The binder covered a surface of the bacterial phosphoribosylformylglycinamidine synthase subunit PurS made of helices, strands and two loops, where hydrophobic side chains lay among charged ones. It was a 64-residue minibinder with an N-terminal loop and two helices. All structures and outcomes here were computed, and none was confirmed by experiment.

Target sequence: MNKKAIVYIRLKDGVLDPQGITIERAILNMGYDAISSVRSGKFFELEVSGKDGKTEKQINEICRKLLANPIIEKFEVEYIK

Starting binder: SNILKMSLEEKLQYKRDEFLEEQAMYEALAAEGDEEIRKIAEAILQNEKEHFARVKEWLREQAQ

## Glu22Asn

Glu22, in the binder's first helix, sat near the like-charged target Glu73. Its mutation to asparagine was predicted to be a wash. Asn22 made no stable contact, and removing the apparent repulsion brought no evident benefit.

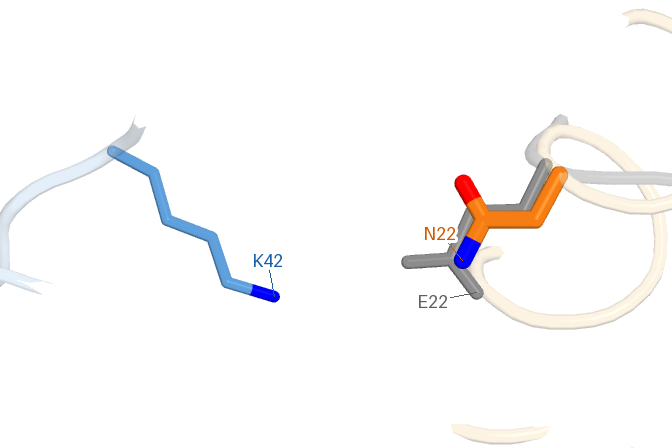
Glu22Asn beside target Lys42, with the old side chain gray, the new one orange and target residues blue. The close-ups each come from a single predicted structure, whose polar contacts are dashed; the text follows the consensus of the predictions, so the two can differ.

## Ile40Val

Ile40Val shortened a second-helix side chain that rested against target Leu16. This binder was predicted to engage the target about as tightly as the running best. Val40 reached Leu16 and Pro18 in a shifted pose, where gains and losses elsewhere may have cancelled.

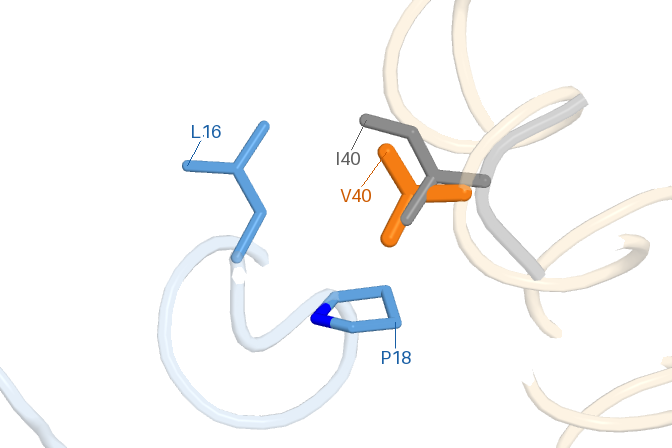
Ile40Val with target Leu16 and Pro18, the old binder laid onto the new pose.

## Leu29Tyr

Leu29Tyr replaced a first-helix leucine touching target Leu16, Pro18 and Ile21. Modelled recognition was intact. Tyr29 met Pro18, Gln19 and Thr22 instead, and new salt bridges, including binder Asp34 to target Arg25, perhaps offset the lost contacts.

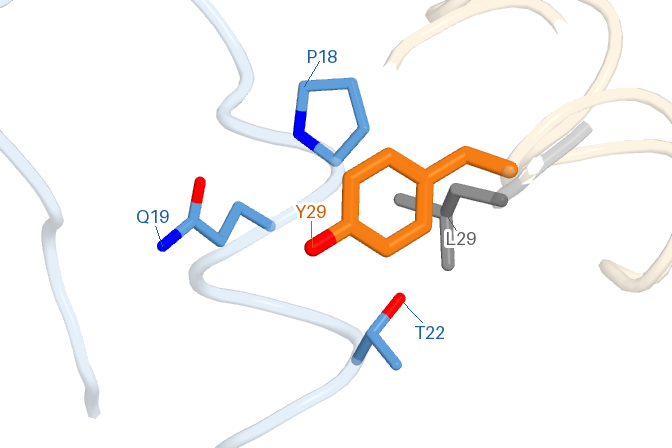
Leu29Tyr with target Pro18, Gln19 and Thr22, the old binder laid onto the new pose.

## Tyr26Trp

Binder Tyr26, in the first helix, lay against target Leu16 and Pro18 and hydrogen-bonded to the Leu16 backbone. Tryptophan here was a predicted impairment. No reliable pose emerged, but the larger ring lacks tyrosine's hydroxyl and may have fitted this loop poorly.

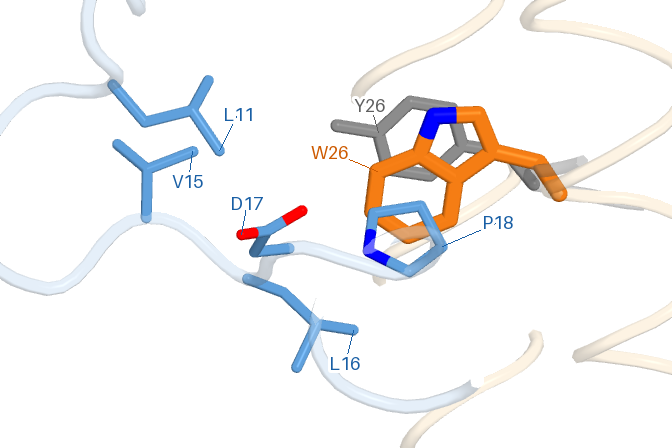
Tyr26Trp with target Leu11, Val15, Leu16, Asp17 and Pro18.

## His51Met

His51Met removed a second-helix histidine that hydrogen-bonded to the backbone of target Ala68 and leaned on Asn69. The variant was predicted to bind far less tightly than the running best. Its placement was uncertain, though methionine probably could not replace the ring's hydrogen bond.

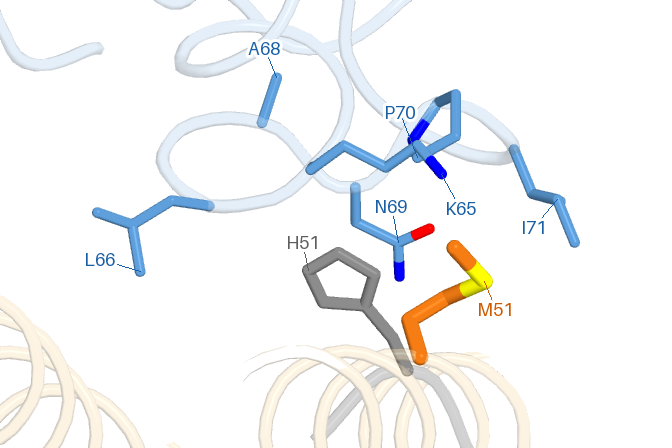
His51Met laid onto the earlier pose, with target Ala68, Asn69 and their neighbours.

## Leu29Met

Leu29Met put a flexible chain where the binder's leucine met target Leu16, Pro18 and Ile21. Predicted recognition was essentially unchanged. Met29 touched Pro18 and Gln19, while binder Asp34 and Glu36 paired with target Arg25, possibly compensating for lost packing.

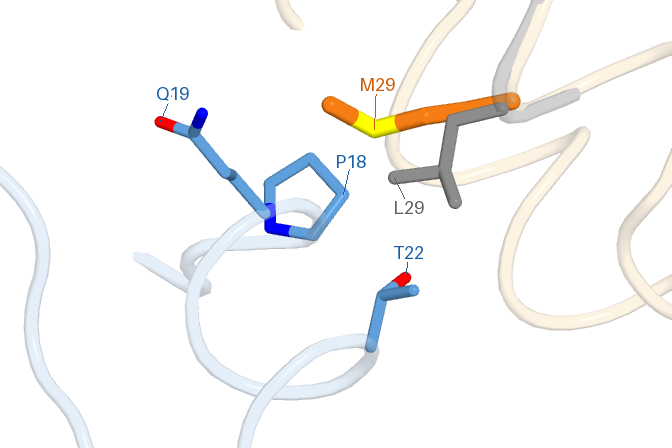
Leu29Met with target Pro18, Gln19 and Thr22, the old binder laid onto the new pose.

## Lys15Arg

Binder Lys15, in the first helix, lay along target Leu66 and hydrogen-bonded to its backbone. Arginine was computed to impair binding. The model could not place this variant reliably; since the charge was conserved, the bulkier tip was a plausible cause.

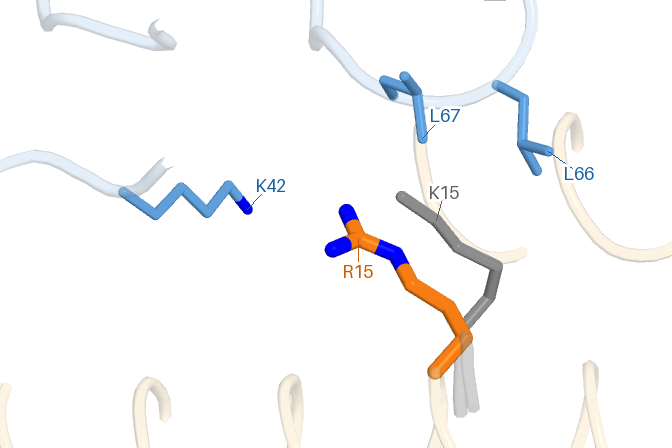
Lys15Arg with target Lys42, Leu66 and Leu67.

## Glu48Leu

Glu48Leu replaced a second-helix glutamate that hydrogen-bonded to target Asn69, touched Ile72 and sat near Glu73. This binder was predicted to engage the target far more tightly, and it became the running best. Leu48 only grazed Asn69 and Ile72, and binder Ile44 and His51 lost their contacts with target Leu16 and Ala68, respectively. The gain therefore probably came from removing a charge that was repelled by Glu73 and costly to shield from water.

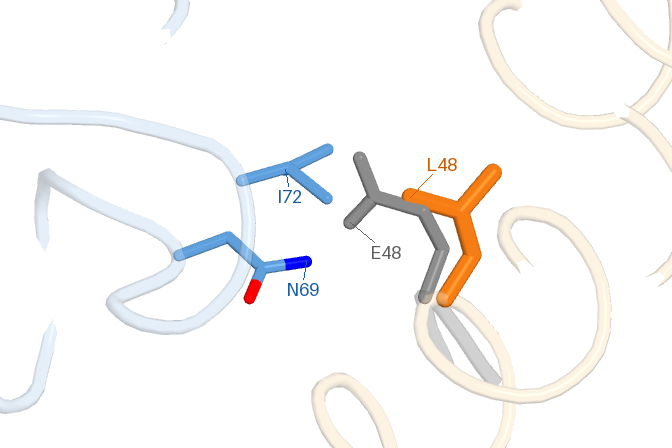
Glu48Leu with target Asn69 and Ile72.

## Leu4Trp

With Leu48 carried forward, Leu4Trp enlarged a binder loop residue nestled against target Leu46 and Ile62. Modelled recognition was far poorer. There was no dependable pose, but the indole may have been too large for the space.

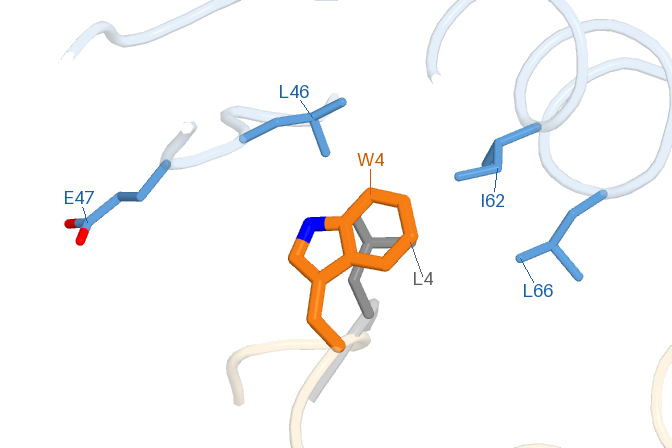
Leu4Trp with target Leu46, Glu47, Ile62 and Leu66.

## Leu48Phe

Leu48Phe put a ring where the binder's leucine brushed target Asn69 and Ile72. The prediction was an impairment. Phe48 settled against Ile72, while binder Leu29 lost target Ile21. The rigid ring may have suited the overall fit less well than leucine, despite its closer local contact.

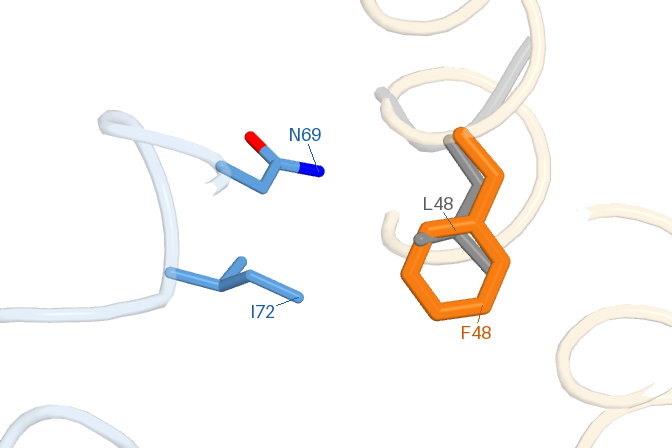
Leu48Phe with target Asn69 and Ile72.

## Ile37Val

Ile37Val trimmed a second-helix residue that scarcely reached target Leu16. The variant was expected to bind about as tightly as the running best. Val37 made the same glancing contact, suggesting that the missing methyl group had contributed little.

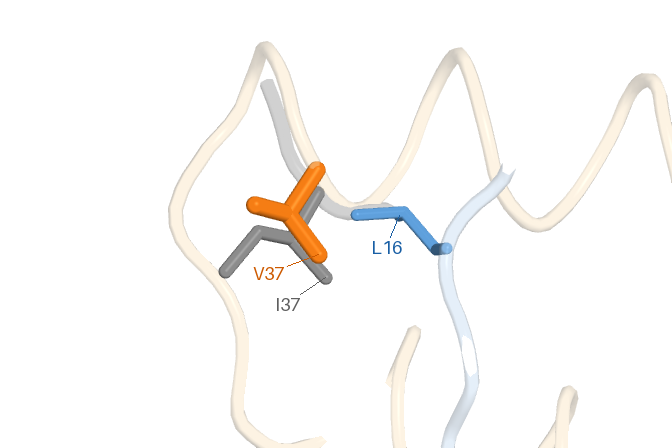
Ile37Val with target Leu16.

## Ile3Tyr

Ile3, in the binder's loop, touched target Leu67 in the running best. In the Ile3Tyr variant, predicted recognition was far poorer. No trustworthy pose resulted; a large ring with a polar tip perhaps suited this hydrophobic patch badly.

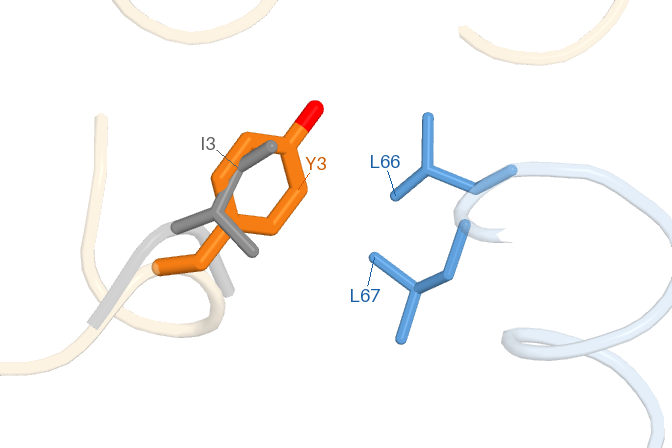
Ile3Tyr with target Leu66 and Leu67.

## Asn47Val

Binder Asn47, in the second helix, hydrogen-bonded to target Asn69 and lay against Ile71. Valine was a predicted improvement and joined Leu48 in the running best. Val47 kept the Ile71 contact without the hydrogen bond, suggesting that a nonpolar partner for isoleucine was worth more than that bond.

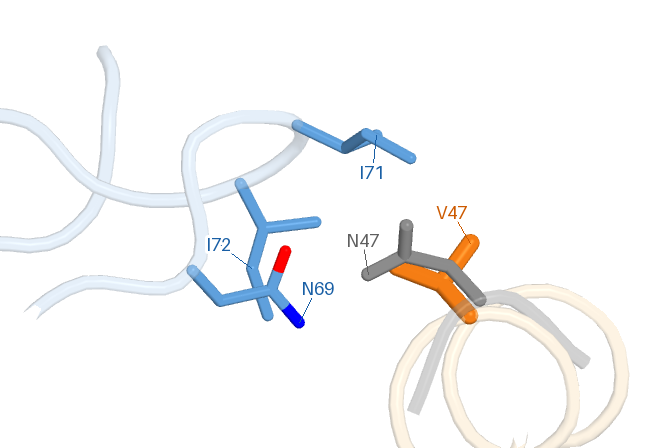
Asn47Val with target Asn69, Ile71 and Ile72.

## Met25Gly

Met25Gly deleted a first-helix side chain that covered target Pro18. This binder was predicted to hold the target far less tightly than the running best. Its pose was unresolved, and lost packing, a helix loosened by glycine, or both could have been responsible.

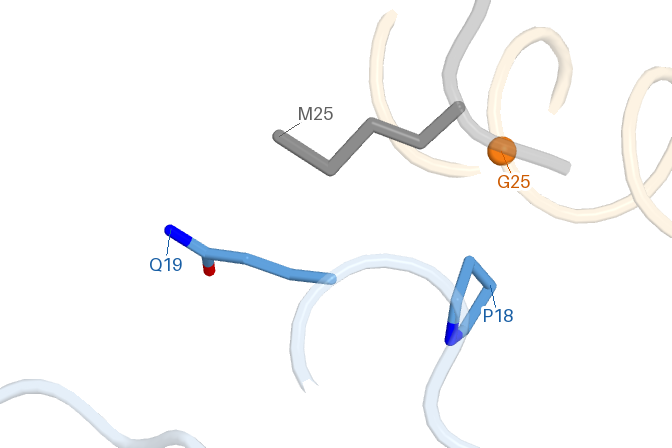
Met25Gly with target Pro18 and Gln19.

## Leu29Ile

Binder Leu29 now touched target Leu16 and Pro18. In the Leu29Ile variant, modelled recognition was far poorer. Ile29 met Pro18 and Gln19, and binder Met25 and Ile3 lost target Pro18 and Leu67, respectively. Tyrosine and methionine had shifted similarly without penalty, so the contacts explained little. Isoleucine's branching near the backbone may have mattered, as may the mutations carried forward since then.

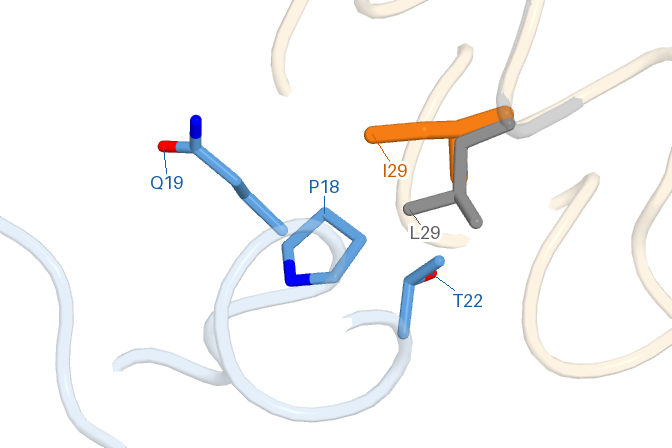
Leu29Ile with target Pro18, Gln19 and Thr22, the old binder laid onto the new pose.

## Ile3Arg

Ile3Arg placed a charge where the binder's loop met target Leu67. The prediction was a large impairment. Arg3 found no lasting partner, binder Leu4 lost target Ile62, and binder Lys5 lost its salt bridge to target Glu47. Isoleucine had probably helped seat the whole loop.

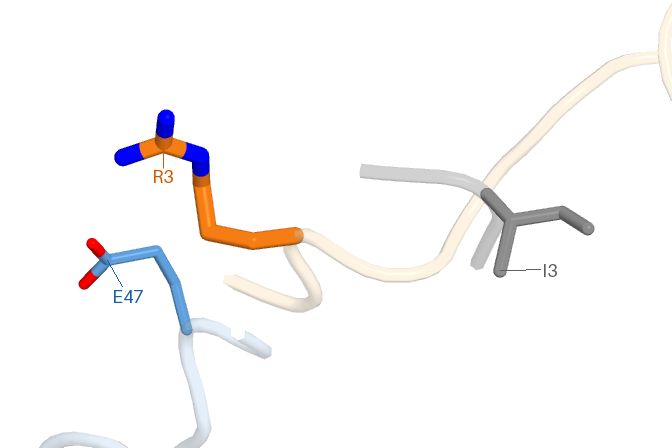
Ile3Arg with target Glu47, the old binder laid onto the new pose.

## Glu18Asp

Glu18Asp shortened a first-helix acid that formed a salt bridge with target Lys42. The variant was predicted to bind far less tightly than the running best. Asp18 kept the bridge, but binder Ile3 and Lys5 lost target Leu67 and Glu47, respectively. Holding the bridge with a shorter chain may have pulled the loop out of place.

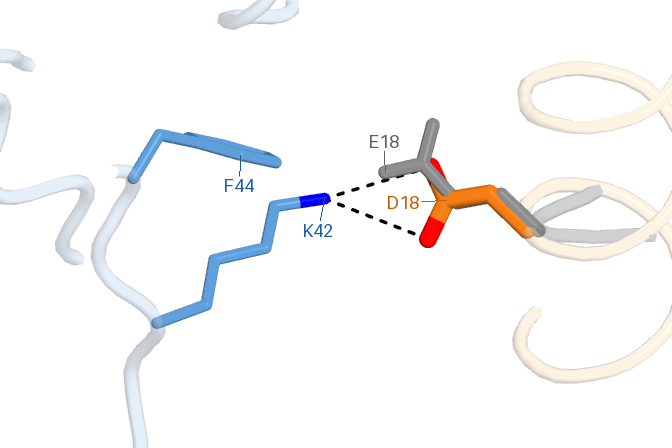
Glu18Asp with target Lys42 and Phe44.

## Ile40Glu

Ile40Glu introduced an acid where the binder's second helix rested on target Leu16. Predicted recognition was better, and the mutation was kept. Glu40 still lay against Leu16, presumably through its methylene groups, and the contacts did not explain the gain.

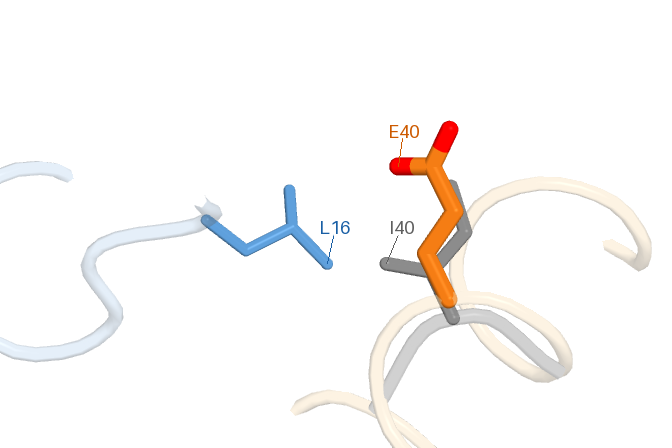
Ile40Glu with target Leu16.

## What the predictions favored

The best design overall carried Ile40Glu, Asn47Val and Glu48Leu. It had a confidently modelled interface and was predicted to bind far better than the start.

Final binder: SNILKMSLEEKLQYKRDEFLEEQAMYEALAAEGDEEIRKEAEAILQVLKEHFARVKEWLREQAQ

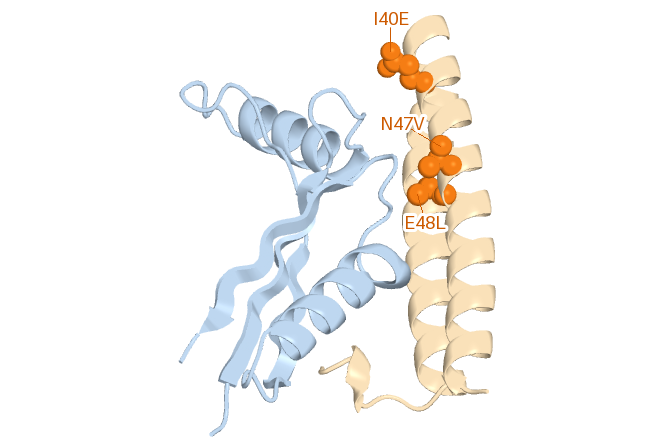
The final complex, with the target pale blue, the binder pale orange and the side chains from Ile40Glu, Asn47Val and Glu48Leu as orange spheres.

The predictions favored modest aliphatic side chains facing target Ile71 and Ile72: valine at binder position 47 and, above all, leucine at 48. Nearby, they favored keeping His51 against target Ala68 and Asn69. At the target's Leu16 and Pro18, binder Met25 and Tyr26 were worth preserving, position 29 accepted leucine, methionine or tyrosine, and position 40 did best with glutamate. Elsewhere, the preferred binder residues were aliphatic Ile3 and Leu4 in the loop, Lys15 against target Leu66, and the full reach of Glu18 toward target Lys42.

The predictions argued against aromatic rings at binder positions 3, 4 and 48, arginine at 3 or 15, and glutamate at 48. They also disfavored aspartate at 18, glycine at 25, tryptophan at 26, isoleucine at 29 and methionine at 51. On this surface, matching a side chain's charge or hydrophobicity was often insufficient unless its length and shape also fitted.